# A nanobody against the sulfurtransferase SufU

SufU is a zinc-dependent sulfurtransferase that relays sulfur for iron-sulfur cluster assembly in bacteria. The site considered here combined a largely helical stretch near its N-terminus, a loop leading into another helix, and a helical arginine near its C-terminus.

Target sequence: MDLSDIYTELIMEHNSSSRNKRHIDRPNMVLKGRNPSCGDEIEIELKVEDNVVKDAAFTGVGCAISQASTSMMIDLIKEKPVSEVEDLINTFLGMIKREITDDEKLEVLDEAAALKNISNMPARVKCAVLSWHTLDDGLKDKE

Starting nanobody: DVQLVESGGGLVQPGGSLRLSCAASESTISGVIMAWYRQGPGEQRELVAVINSEGDADYADSVKGRFTISRDNAKNMVYLLMSNLRPEDTAVYYCNRDGRGPWGQGTQVTVSS

Computed backbone of the complex, before any changes:
Amino acid sequence: MDLSDIYTELIMEHNSSSRNKRHIDRPNMVLKGRNPSCGDEIEIELKVEDNVVKDAAFTGVGCAISQASTSMMIDLIKEKPVSEVEDLINTFLGMIKREITDDEKLEVLDEAAALKNISNMPARVKCAVLSWHTLDDGLKDKE
Amino acid sequence: DVQLVESGGGLVQPGGSLRLSCAASESTISGVIMAWYRQGPGEQRELVAVINSEGDADYADSVKGRFTISRDNAKNMVYLLMSNLRPEDTAVYYCNRDGRGPWGQGTQVTVSS
Repeated sequence: MDLSDIYTELIMEHNSSSRNKRHIDRPNMVLKGRNPSCGDEIEIELKVEDNVVKDAAFTGVGCAISQASTSMMIDLIKEKPVSEVEDLINTFLGMIKREITDDEKLEVLDEAAALKNISNMPARVKCAVLSWHTLDDGLKDKE
Repeated sequence: DVQLVESGGGLVQPGGSLRLSCAASESTISGVIMAWYRQGPGEQRELVAVINSEGDADYADSVKGRFTISRDNAKNMVYLLMSNLRPEDTAVYYCNRDGRGPWGQGTQVTVSS
């Protein structure tokens, strides 16, 4: 396995950037996710108005993969209706499980498609999906 | 912009060890992922190890169990401890923060009997 198939320039850029690692003003949803296997702890703050994600950000600690994946998810979901966000979550999780392999179907994931080869590092799969499951669970509980 | 200077390379026999150093200046490396790359003769640059700001690391399969990446944020340093070296580890080794230029001159590691 070539390590650069996972640690792409895009993954490293998102890990080094702090633009999505912040608190938002007056969030109306705060979601916590933990990966008990390796100690990842993230907190996602959302402002959802009229069924649209108006703003989102995260805080917390974790491996480079969980931090980058969360940052990519934040970029993807901002300004989107919740129903579209749910579809994006299902597409991402399908990609990770190798249930969705068609590159045209994966185009909707934008930068997050960079994680499609994470199954080649099984120990990091939980890191990659943590924030997406955290968001999915949070959106379903709100319904 | 961070400036990165690699050192610690040399000629070593198979089975030997070396410790590479990467001195960062002009900016702190605290809070950013750091990496070691290598480029063998006539080859593309290959990522061999990464380390996040908290010390969590991943390795290429070809070096896993033999190489250890570490960092000292207070000294603005990154290290690569290479053990049980093999001829195929012969390369110029570079550190970098995101896989993008500019690249330093690197440090040559030569493993030969």

All structures and binding effects described here were computed, not measured. Residues are numbered sequentially along each chain, without an antibody numbering scheme. Each variant was made from, and compared with, the parent sequence, meaning the best design up to that point.

## The starting contacts around the target's Tyr7 and Arg124

In the starting model, the binder's Ile33 (CDR1), Val50 and Asp58 (both CDR2) surrounded the target's Tyr7. Asp56 and Asp58 of the binder formed salt bridges to the target's Arg124, while framework Leu47 rested on the target's Leu3 and Ser4.

With I33F+V50N+D58P, predicted affinity decreased. The binder's Asp58 had hydrogen-bonded to the target's Tyr7, whereas proline could offer neither that bond nor a charge, and simply lay against the target's Leu3, Met121 and Arg124. The binder shifted: its Asn50 hydrogen-bonded to Tyr7 and Arg124, and its Phe33 left Tyr7 and Met12 for the target's Cys38, Cys63 and Arg124. The new contacts apparently did not repay the losses.

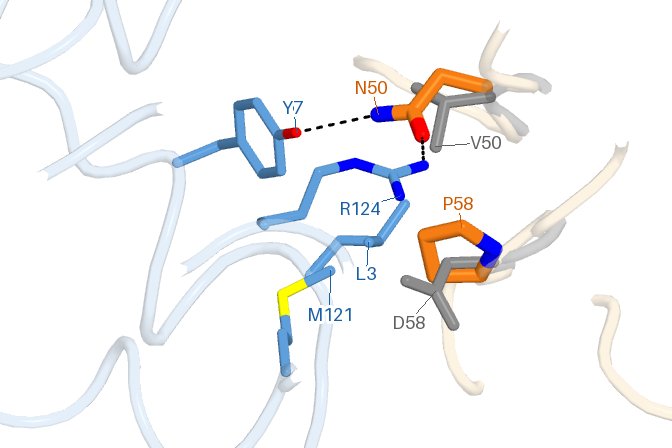
D58P and V50N near the target's Leu3, Tyr7, Met121 and Arg124, with the old binder laid onto the new pose; old side chains are gray, new ones orange and target residues blue. Here and below, any dashes link polar atoms that lie close in one sampled model; only those that persist from model to model count as bonds in the text.

N52D, in CDR2, sharply reduced predicted binding. The binder's Asn52 had hydrogen-bonded to the backbone of the target's Gly62 and touched Ala64, but the variant could not be placed reliably. Aspartate has much the same shape, so the likely cause was its charge or the loss of the amide as a hydrogen-bond donor.

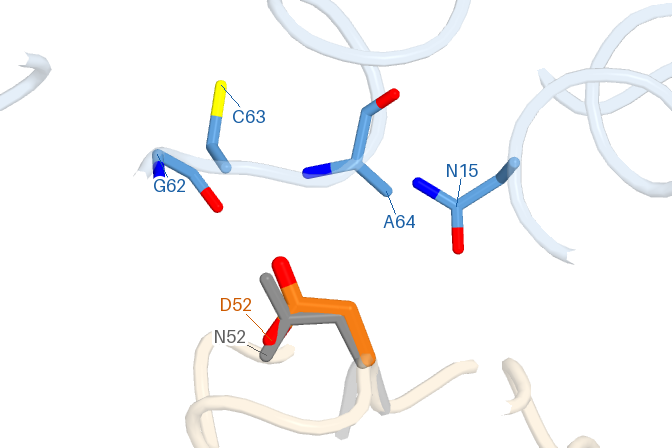
N52D laid onto the parent's pose, near the target's Asn15, Gly62, Cys63 and Ala64.

Predicted affinity fell steeply with D58L. No dependable binding geometry emerged. Leucine could replace neither the hydrogen bond to the target's Tyr7 nor the salt bridge to Arg124, suggesting that nonpolar contact alone was not enough here.

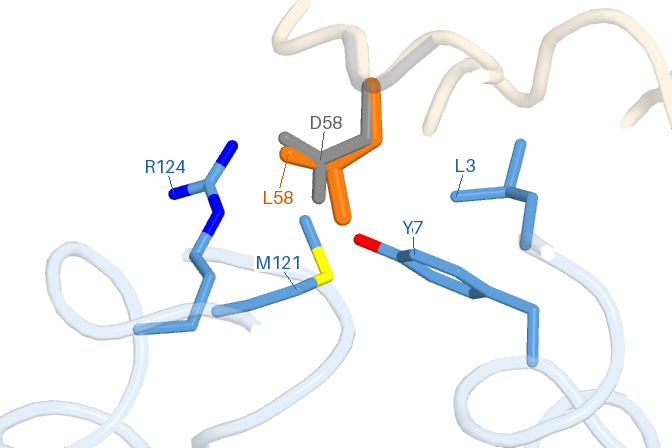
D58L laid onto the parent's pose, near the target's Leu3, Tyr7, Met121 and Arg124.

## CDR3 and its neighbouring loops

D98R, in CDR3, ranked far worse. The binder's Asp98 had only grazed the target's Glu9 and Met12, so those contacts hardly explain why the variant found no convincing placement. A long, positive side chain may have crowded the interface or disturbed the loop.

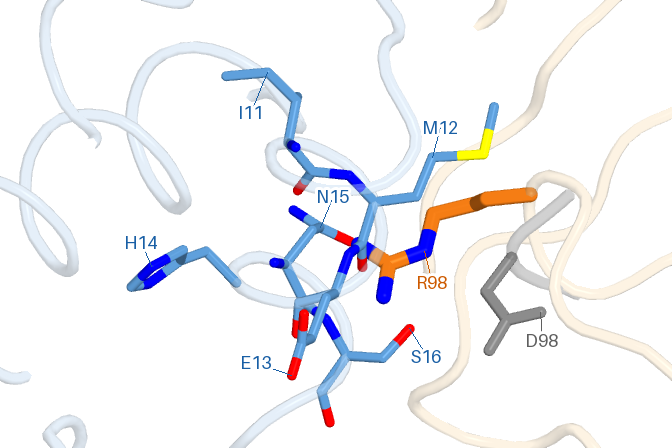
D98R laid onto the parent's pose, beside the target's stretch from Ile11 to Ser16.

E54M+D58E+D98F also greatly lowered predicted affinity. The binder's Glu54, in CDR2, had lain against the target's Val61, but no trustworthy model showed where the replacements went. Glutamate kept the charge at binder position 58, although its extra length might have spoiled the fit. The companion edits prevented a firm conclusion.

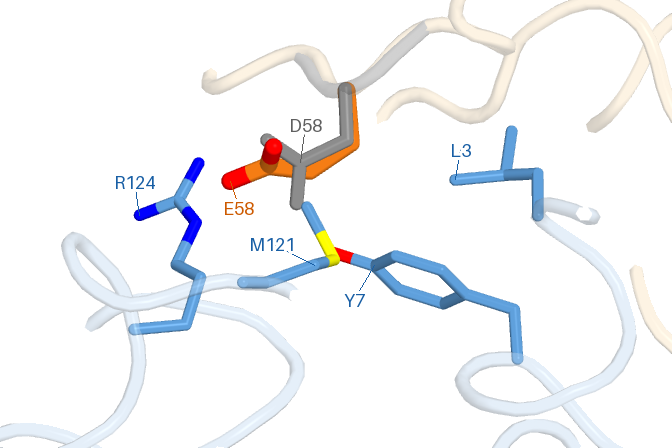
D58E laid onto the parent's pose, near the target's Leu3, Tyr7, Met121 and Arg124.

G31R+S53T+R100L was expected to hurt binding. The binder's Arg100, in CDR3, had formed salt bridges with the target's Glu9 and Glu13, while Gly31 (CDR1) and Ser53 (CDR2) had made no consistent contact. The variant docked differently, with Leu100 against the target's Cys63 and Ala64, Thr53 hydrogen-bonded to the target's backbone at Pro36 and Ser37, and Arg31 skimming the same region. Losing the charge pairing may have contributed.

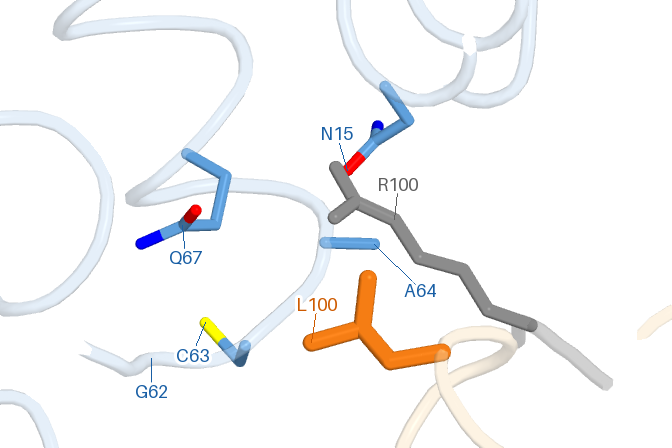
R100L near the target's Asn15, Gly62, Cys63, Ala64 and Gln67, with the old binder laid onto the new pose.

For I33M+N52D+R100L, predicted binding was severely reduced. The binder's position became uncertain, so no replacement for Ile33's contacts with the target's Tyr7 and Met12 could be identified. N52D had been damaging alone and could account for the result, which therefore said little about the other edits.

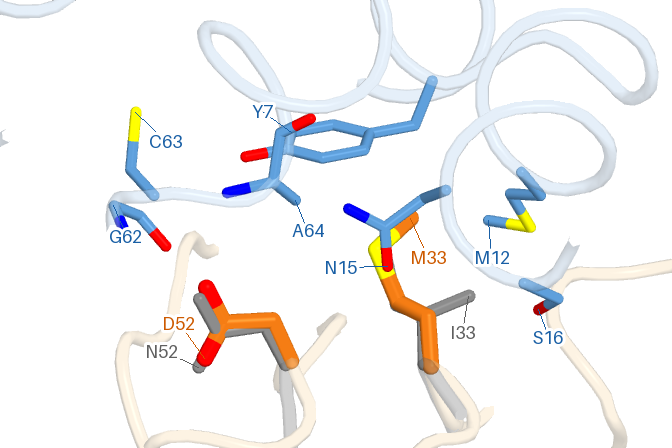
I33M and N52D laid onto the parent's pose, near the target's Tyr7, Met12, Asn15, Ser16 and Gly62 to Ala64.

## CDR2 and the target's Val61 loop

V32A+E54F+D56S increased predicted affinity, and this variant became the parent sequence. Where the binder's Glu54 had met the target's Val61, Phe54 reached both Val61 and Gln67, plausibly because a broad nonpolar ring suited that surface better than a carboxylate. The binder's Ser56 touched the target's Cys63, giving up the aspartate's salt bridge to Arg124. Ala32 in CDR1, like the valine before it, only brushed the target's Ser16.

Elsewhere, the binder's Asp98 and the backbone of Ile33 gained hydrogen bonds to Ser16, and Leu47 reached the target's Tyr7. The binder's Arg100 lost its salt bridge to the target's Glu9, and Ala57 lost a backbone hydrogen bond to Arg124. Some starting polar contacts were thus dispensable in this combination.

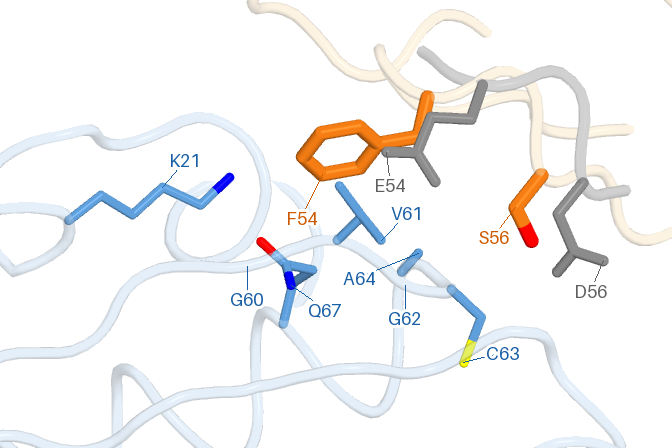
E54F and D56S near the target's Lys21, Gly60 to Ala64, and Gln67.

With F54V, predicted affinity fell. The binder's smaller valine left the target's Val61 and Gln67 and made only a glancing contact with Gly62, while Leu47 lost touch with Tyr7. This single edit supported a role for the ring's size and reach, since being nonpolar was not sufficient.

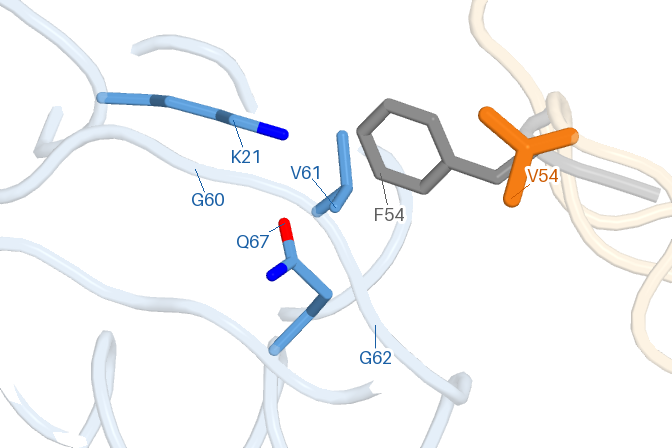
F54V near the target's Lys21, Gly60, Val61, Gly62 and Gln67.

V50P+S56T+R100Q ranked worse as well. The binder's Pro50 still met the target's Tyr7, and Thr56 added Gly62 to the Cys63 contact. However, Gln100 scarcely reached the target's Glu9, and the binder's Asn52 came away from Ala64. Proline may have strained its strand, or the lost positive charge may have mattered.

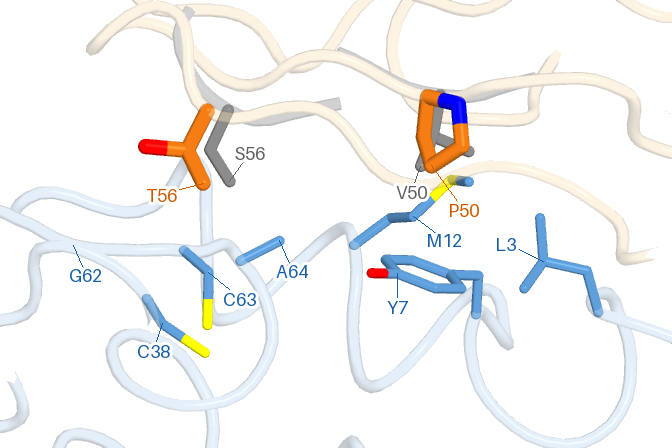
S56T and V50P near the target's Leu3, Tyr7, Met12, Cys38 and Gly62 to Ala64.

## CDR1 and the edges of the site

Predicted binding dropped heavily with I33N+D58W+R100H. No reliable complex was obtained. The edits put a polar group where the binder's Ile33 had touched the target's Met12 and Asn15, removed the carboxylate facing Tyr7 and Arg124, and shortened the side chain facing Glu9. Losing the binder's Asp58 might have been enough by itself.

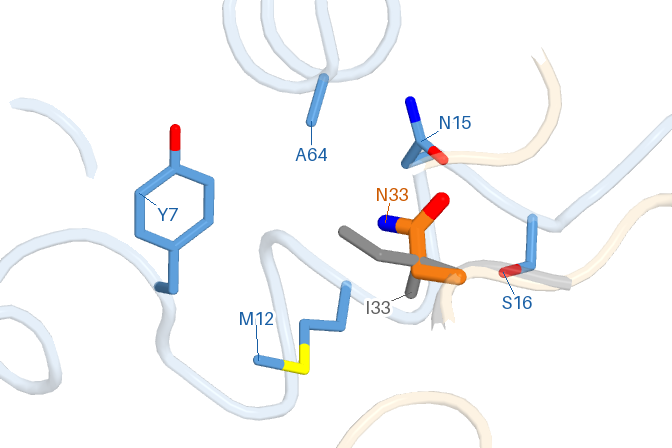
I33N laid onto the parent's pose, near the target's Tyr7, Met12, Asn15, Ser16 and Ala64.

G31R alone ranked far worse. The binder's Gly31 had sat lightly beside the target's Ser16. The variant adopted another pose, in which Arg31 formed a salt bridge with the target's Asp75 but also approached the positive Arg19 and Lys78. Both variants carrying this arginine docked differently, suggesting that it fitted the original arrangement poorly.

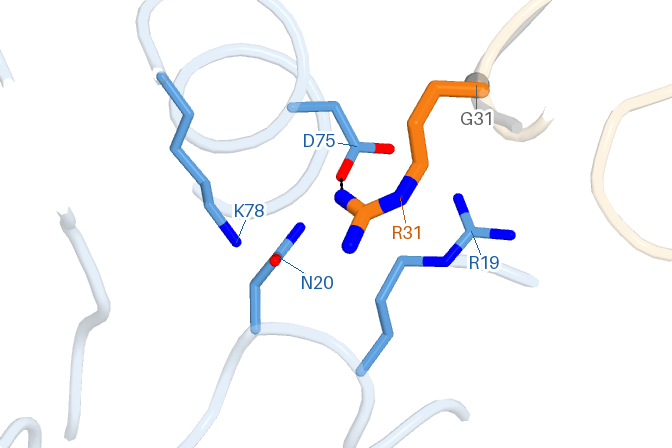
G31R near the target's Arg19, Asn20, Asp75 and Lys78, with the old binder laid onto the new pose.

Predicted affinity rose with A57D, which was carried into the parent sequence. Neither alanine nor aspartate at this CDR2 position touched the target consistently, so the contacts do not explain the gain. An effect on loop shape or overall charge was possible.

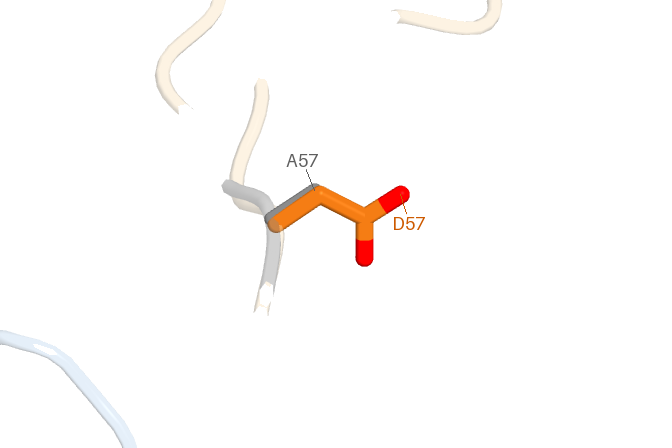
A57D, with no target residue close enough to be drawn.

## Across CDR1, CDR2 and CDR3

I33L+F54L+S56A decreased predicted affinity. The contacts changed little: the binder's Leu33 kept the target's Met12 and Ser16 and added Asn15, Leu54 still met Val61 and Gln67, and Ala56 still met Cys63. A less extensive fit without the ring would agree with F54V, but this remained an inference.

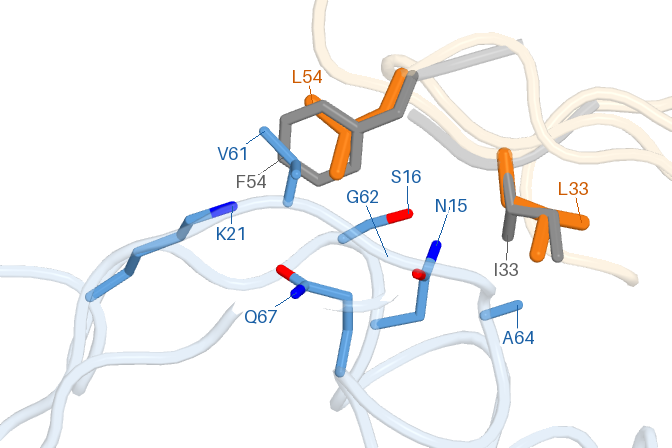
I33L and F54L near the target's Asn15, Ser16, Lys21, Val61, Gly62, Ala64 and Gln67.

D58K+D98E+R100H was expected to hurt binding badly. The model gave no credible arrangement. Lysine at binder position 58 would set a positive charge against the target's Arg124, while the other edits altered the side chains that had bonded to the target's Ser16 and touched Glu9.

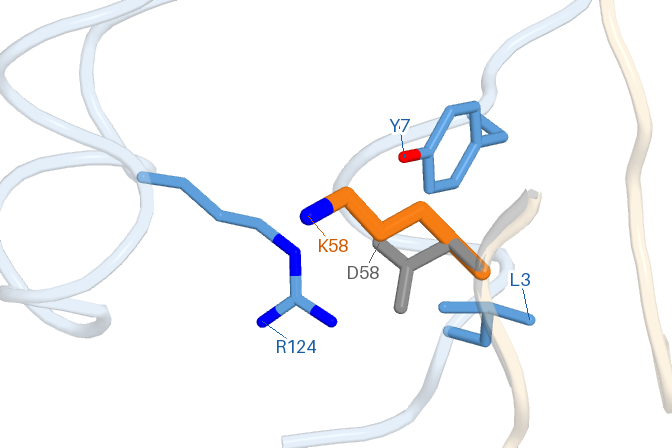
D58K laid onto the parent's pose, near the target's Leu3, Tyr7 and Arg124.

With G31S+D58Y+Y59D, predicted binding was greatly reduced. Again the binder's placement was unresolved. Its Gly31 had been marginally in contact with the target's Ser16, and its Tyr59 (CDR2) with Leu3 and Arg124. The likeliest cause was replacing the binder's Asp58 with a bulky ring unable to form a salt bridge.

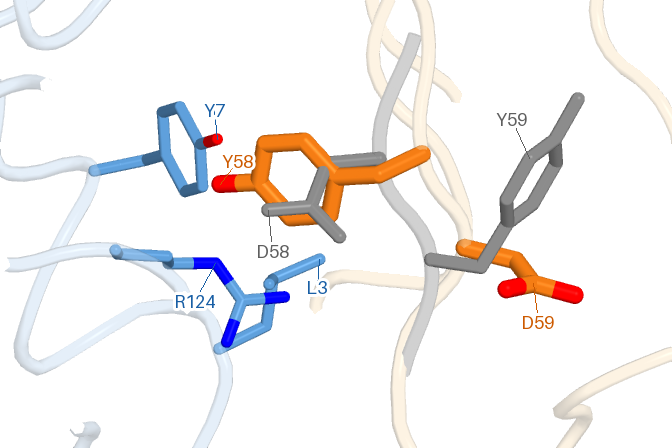
D58Y and Y59D laid onto the parent's pose, near the target's Leu3, Tyr7 and Arg124.

## What the predictions favor at this site

The best design carried V32A+E54F+D56S+A57D. It ranked far better than the starting nanobody, although its interface was predicted with only moderate confidence.

Final sequence: DVQLVESGGGLVQPGGSLRLSCAASESTISGAIMAWYRQGPGEQRELVAVINSFGSDDYADSVKGRFTISRDNAKNMVYLLMSNLRPEDTAVYYCNRDGRGPWGQGTQVTVSS

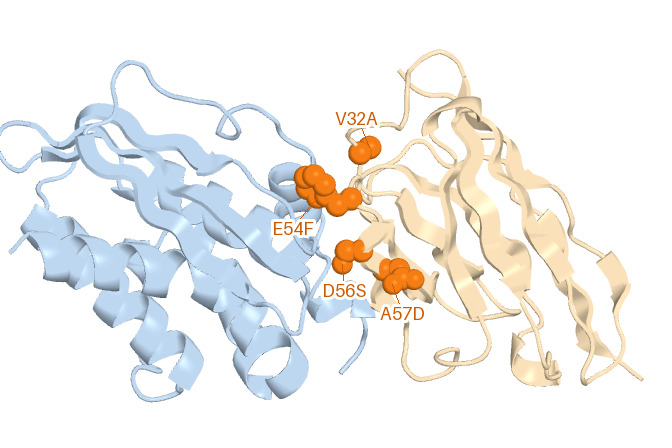
The final complex, with the target pale blue, the binder pale orange and side chains that differ from the start as orange spheres.

The predictions favored a short acidic side chain at binder position 58, bonding to the target's Tyr7 and Arg124. Every variant that replaced it ranked worse, though only leucine was tested alone. They also favored a neutral amide at binder position 52, which in the final model hydrogen-bonded to the target's Asn15 and Gly62 backbone, and a large aromatic residue at position 54, covering the target's Val61 and Gln67.

The binder's nonpolar Ile33, Leu47 and Val50 covered the patch formed by the target's Leu3, Tyr7 and Met12. Its Asp98 bonded to the target's Ser16, Ser56 met Cys63, and Arg100 lay against Glu9. Evidence for these choices came mostly from combined edits or contacts alone, whereas the binder's Asp57 helped by itself for no evident reason.

The clearest substitutions to avoid in the binder, each predicted to hurt alone, were arginine at 31 or 98, aspartate at 52, valine at 54 and leucine at 58.